User: The target is a HicB family protein from the Patescibacteria group.

Target sequence: MRKYKNTLQKGSVRYVVFKENDVWYAAGLEFNIVESGDTPQEAILLLFESLSGYVESAKKIKSRPNILNQTTNDEYETMWQNSQKDKEQTKNIFSSGILNMNQILQGLPVPA

Starting binder: RKFRVVRLEKGGLSVDFVLFLRDGELKYVAIIIPSNLSKEEREKAFEEALKELYPKLPEIFRELSQ

The two are predicted to dock like this:
Amino acid sequence: MRKYKNTLQKGSVRYVVFKENDVWYAAGLEFNIVESGDTPQEAILLLFESLSGYVESAKKIKSRPNILNQTTNDEYETMWQNSQKDKEQTKNIFSSGILNMNQILQGLPVPA
Amino acid sequence: RKFRVVRLEKGGLSVDFVLFLRDGELKYVAIIIPSNLSKEEREKAFEEALKELYPKLPEIFRELSQ
């Protein structure tokens, strides 16, 4: 039985933000998308924009779920796993987290 | 001008919330600053930071909408 974590309506994308050679990077693991910037905030914002565009394009062409559930890059997978440990983190990992599909496609409710 | 960063500190965790508008909707991504906290401590502190962020959203939305 095939069971995909991510579909066009639900799921999540894990990400890591890290610095290498004086450049900030943000990588979305399940889509294998990487962006760079001069600051970690710029890198993650650009990543979010690319993730959003990827999902929007997949919805327009009604893509099969496999493009939302790609085999992850080993280096980024290691970074994410290390970021989840209770022990020390490497110097080149700045942040990690999870973006839910709703966060990618929909906005926050704005109180009046 | 395109985004705002709100840094919040809770329970030994520092979080930079990067907030921005996309198609007129307010969105965020979080950058969690590395810490020596356990996974459970990080998750609890993040939820508390998110609760503190929520009341700030109307002002941030207005600023980003100008």

Reply: The structures and binding effects here are all model predictions, so experiments could show something different.

User: The first candidate is V5I/F61L. Binder V5 rests against target Q41, and binder F61 against target V110. Is predicted binding lower or higher?

Reply: Much lower. The model cannot place this binder reliably, so there are no contacts to interpret and neither mutation can be singled out. The starting design remains the incumbent.

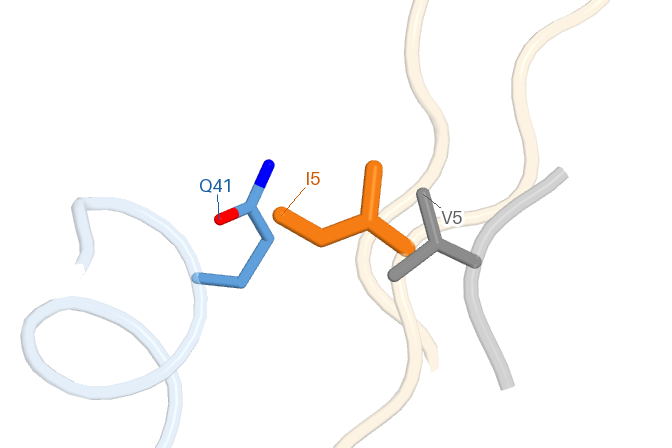
V5I is overlaid on the earlier pose near target Q41, with the old side chain gray, the new one orange and target residues blue. Each close-up shows one of several predicted models, with close polar atoms joined by dashes; the text follows the consensus of the predictions, so the two can differ.

User: Binder V29, in the third strand, touches target I44 and F48. Judge V29->L: does predicted binding drop?

Reply: Yes, sharply, and again the pose is uncertain. The longer side chain may fit poorly in this version of the binder, but no contacts are available to confirm that.

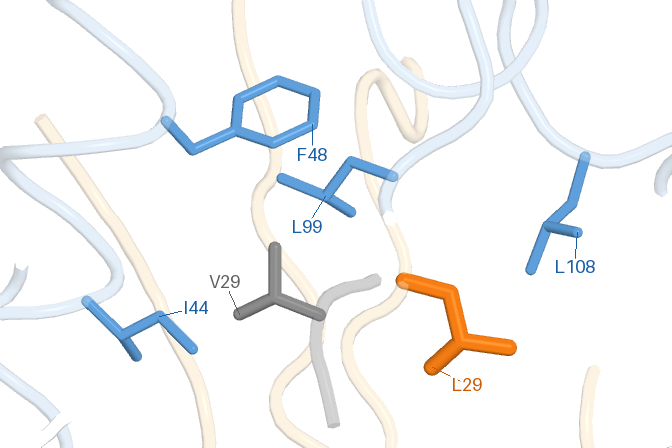
V29L is overlaid on the earlier pose among target I44, F48, L99 and L108.

User: In that strand, I31 meets target P40, Q41, I44 and F94, and P34 meets F94. Should binding be better or worse after I31->L/P34->K?

Reply: Better, the model predicts, making this the incumbent. L31 keeps those partners and adds target S95, K34 has no lasting contact, and binder R22 gains a hydrogen bond to target S52. Leucine may fill the site better, though the mutations share the credit.

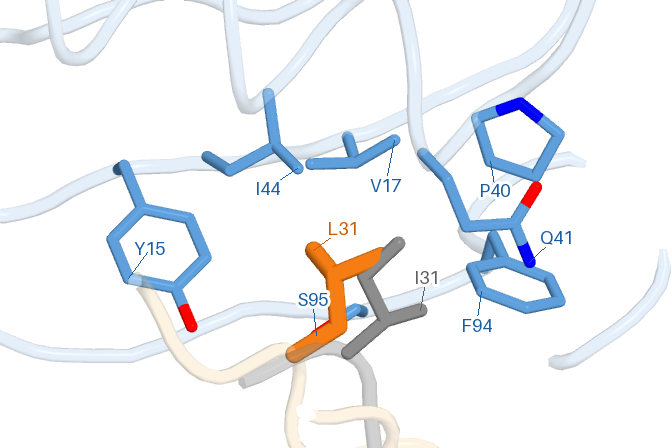
I31L is shown with target P40, Q41, I44, F94 and S95.

User: The backbone of binder A30 hydrogen-bonds to target Y15, and loop residue N36 grazes target D86. What's the likely effect of A30->P/N36->K?

Reply: Likely a gain in binding, and both mutations carry forward. P30 keeps the bond, K36 brushes target D86 and E88, and binder R1 now reaches target L46. Proline may stiffen the strand, or lysine may suit the acidic neighbors.

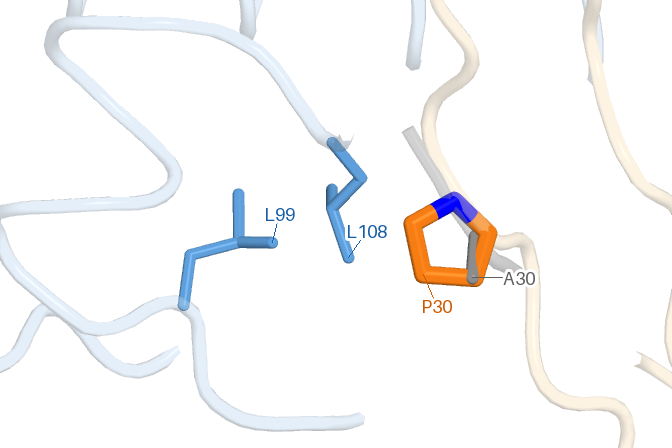
A30P is shown beside target L99 and L108.

User: Binder R22 hydrogen-bonds to target S52 and the L105 backbone, while V29 sits on target I44 and F48. Is predicted binding lower or higher after R22->N/V29->Q?

Reply: Far lower. N22 loses its hold on the target, and Q29 keeps only F48. Asparagine is probably too short, and glutamine too polar for that hydrophobic patch.

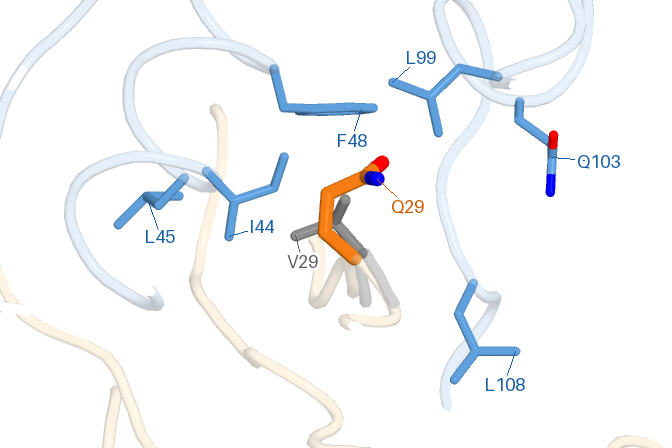
V29Q is shown with target I44, L45 and F48.

User: Binder L26 touches target V110, and L31 now lies among target V17, P40, Q41, I44, F94 and S95. Judge L26->W/L31->V: does predicted binding drop?

Reply: Yes, steeply. W26 still meets V110, but V31 retains just I44 and F94, although binder D16 gains packing against target Q41. Valine may underfill the site, and the bulky tryptophan could also contribute.

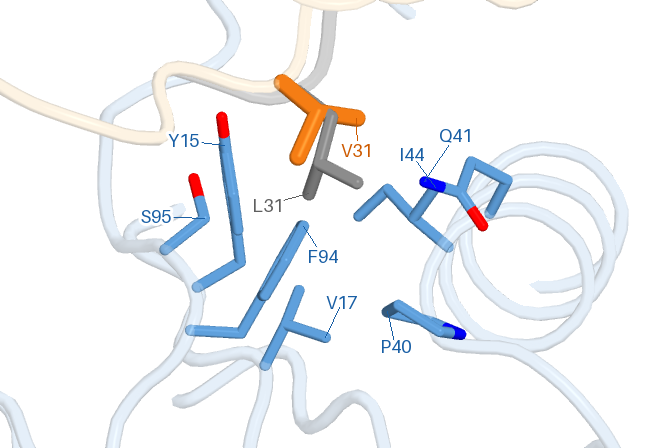
L31V is shown with target V17, P40, Q41, I44, F94 and S95.

User: Binder K27 hydrogen-bonds to the target's Q106 backbone and lies against G107, and L31 occupies the same site as before. Would binding be better or worse after K27->A/L31->I?

Reply: Much worse, by prediction. A27 merely skims target L108, and I31 gives up target V17, P40 and S95. Alanine cannot supply lysine's hydrogen bond, and isoleucine's earlier branch may limit its reach.

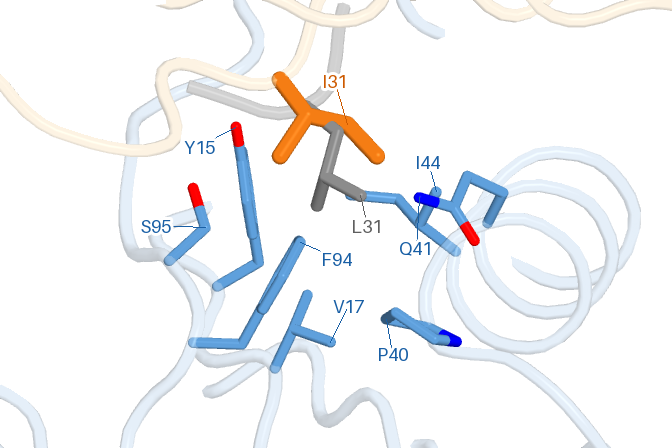
L31I is shown with target V17, P40, Q41, I44, F94 and S95.

User: Binder R7 grazes target Q41 and F94. Y28 pairs backbones with target L108 and rests on L108 and P109. What's the likely effect of R7->A/Y28->K?

Reply: Likely a large loss. A7 has no stable contact, and K28 still bonds to L108 but leaves P109. Binder R1 also loses target L46, and V29 loses target I44. The aromatic ring may help seat the strand against this target loop.

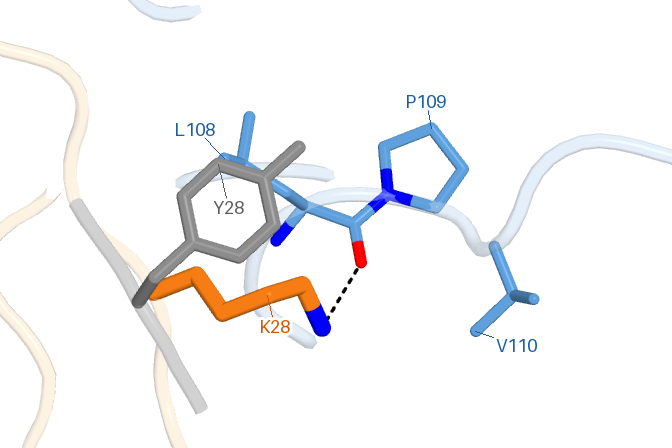
Y28K is shown with target L108, P109 and V110.

User: L57, in the binder's helix, touches target V110, and L31 sits between target I44, F94 and their neighbors. Is predicted binding lower or higher after L31->I/L57->I?

Reply: Lower. I57 keeps V110, but I31 again sheds target V17, P40 and S95, and binder R1 loses target L45. That recurring pattern suggests leucine fits position 31 better, though it is never changed alone.

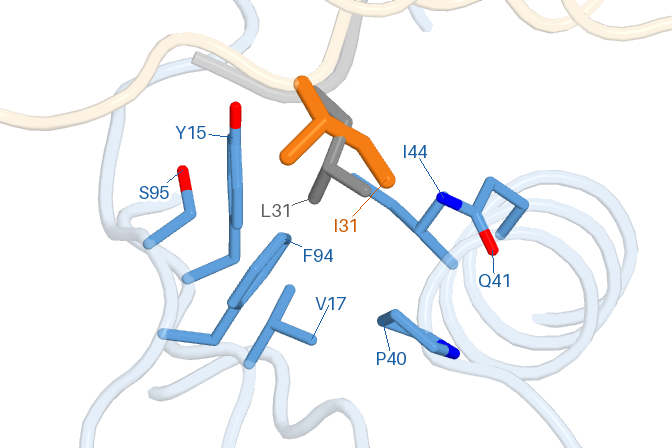
L31I is shown with target V17, P40, Q41, I44, F94 and S95.

User: In the binder's second strand, D16 hydrogen-bonds to target Q41 and V18 presses against it. Judge D16->S/V18->G: does predicted binding drop?

Reply: Yes, heavily, and no dependable pose emerges. Shrinking both residues may leave Q41 unsupported, and glycine may also destabilize the strand.

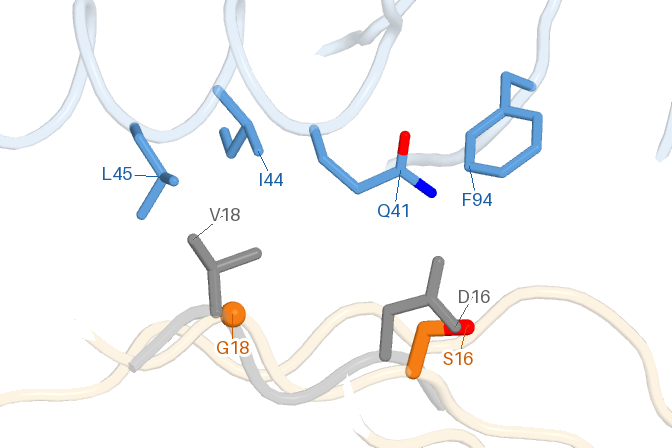
V18G and D16S are shown with target Q41, I44, L45 and F94.

User: Binder R7 brushes target Q41 and F94, and K34 now hydrogen-bonds to the target's S83 backbone. Would binding be better or worse after R7->S/K34->A?

Reply: Neither, it should be similar, so the incumbent stays. Both positions lose their contacts, while binder V29, L57 and F61 pick up target L99, L108 and V110, respectively. R7 and K34 seem dispensable, which points to Y28->K as the likelier cause of the earlier loss.

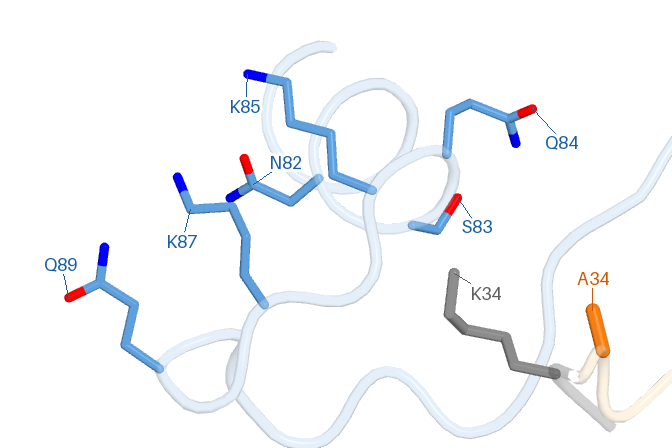
K34A is shown near target N82, S83, Q84 and K85.

User: Binder V5 touches target Q41, while L50, in the binder's helix, has no regular target partner. What's the likely effect of V5->L/L50->P?

Reply: Likely a large loss. L5 still meets Q41, but the pose moves. Binder F3, L26 and K27 gain contacts, while R1 leaves target L46 and K27 loses its bond to target Q106. Proline may disrupt the helix, though L5 could share the blame.

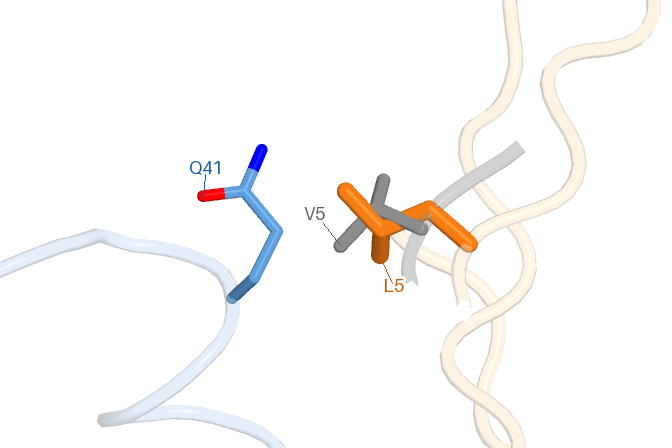
V5L is shown beside target Q41.

User: Binder Y28 has its backbone pairing with target L108 and covers L108 and P109. Is predicted binding lower or higher after Y28->H?

Reply: Lower. H28 still touches L108 but loses the pairing and P109, and binder R1 comes off target E49. As with lysine, this suggests tyrosine's broad ring suits the loop better.

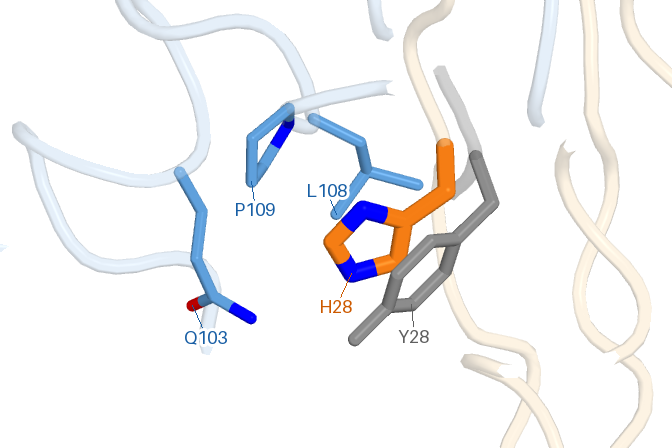
Y28H is shown with target Q103, L108 and P109.

User: Binder V29 lies against target I44 and F48. Judge V29->D: does predicted binding drop?

Reply: Yes, a great deal. D29 touches the same residues, so lost contacts do not explain it. Burying a charge against hydrophobic side chains is the probable cost.

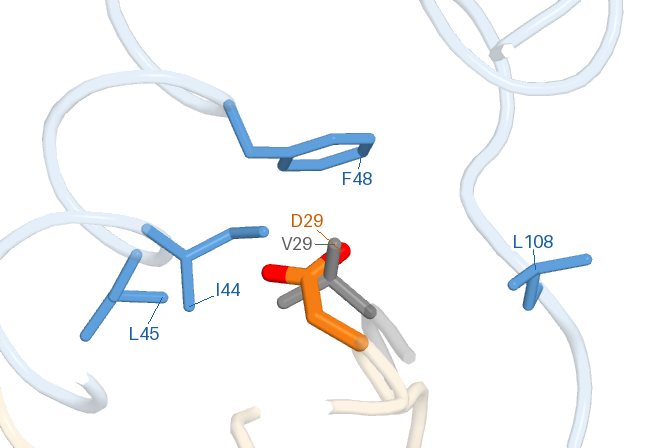
V29D is shown with target I44, L45, F48 and L108.

User: With V29 on target I44 and F48 in the current incumbent, would binding be better or worse after V29->L?

Reply: Better in the model, and this becomes the incumbent. L29 adds target L45, while binder F3 gains target Q41 and R22 gains target F48. The same mutation fared badly in the starting design, so the intervening changes, perhaps those at neighboring positions 30 and 31, may let leucine fit.

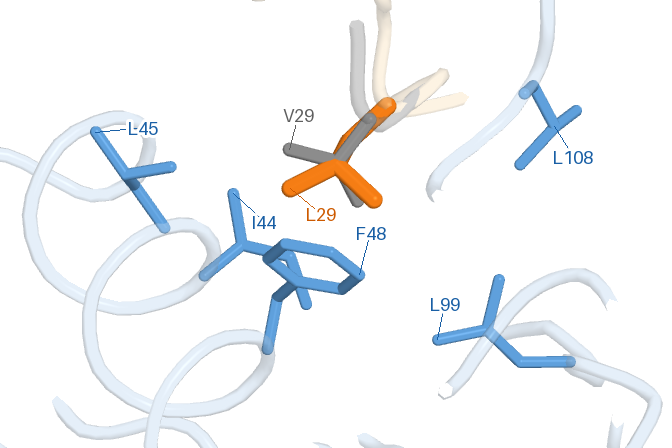
V29L is shown with target I44, L45, F48, L99 and L108.

User: Binder V5 contacts target Q41. P30 bonds through its backbone to target Y15 and rests on target L108. What's the likely effect of V5->I/P30->E?

Reply: Likely a large loss. I5 keeps Q41 and E30 keeps the Y15 bond, but E30 leaves L108, and binder F3 loses target Q41 and E42. Glutamate may suit L108 poorly, and isoleucine may crowd the area around Q41.

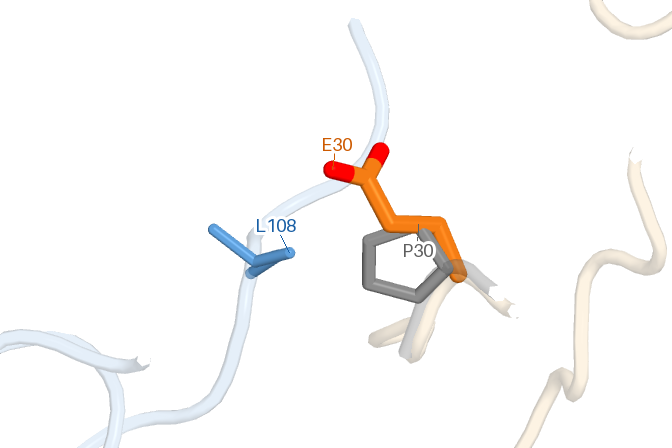
P30E is shown beside target L108.

User: Which design is best overall, and what does this target want?

Reply: The best carries V29->L/A30->P/I31->L/P34->K/N36->K, and is predicted to bind far better than the start, with a confidently modelled interface.

Final binder: RKFRVVRLEKGGLSVDFVLFLRDGELKYLPLIIKSKLSKEEREKAFEEALKELYPKLPEIFRELSQ

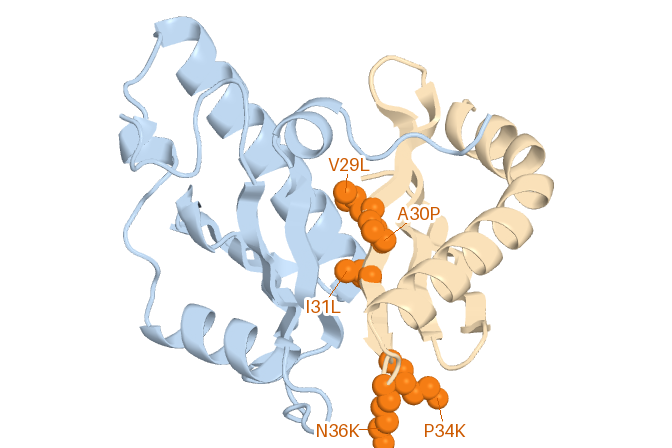
The final complex is shown with the target pale blue, the binder pale orange and the changed side chains as orange spheres.

The predictions favor a hydrophobic third strand on the binder: L29 against target I44, L45 and F48, and L31 against target Q41, I44, F94 and S95. Leucine at 29 helps only alongside the other retained mutations. P30 and I32 anchor the backbone to target Y15 and S95, and aromatic Y28 lies along target L108 to V110.

Around that core, the models favor keeping V5, D16 and V18 around target Q41, long basic R22 by target S52 and E56, and K27 by target Q106, though these are only changed in pairs. Binder positions 7 and 34 look tolerant. The predictions argue against polar or charged residues at 29, valine or isoleucine at 31, and replacing Y28. Less certainly, they disfavor larger residues at 5, glutamate at 30, glycine in the second strand and proline in the helix.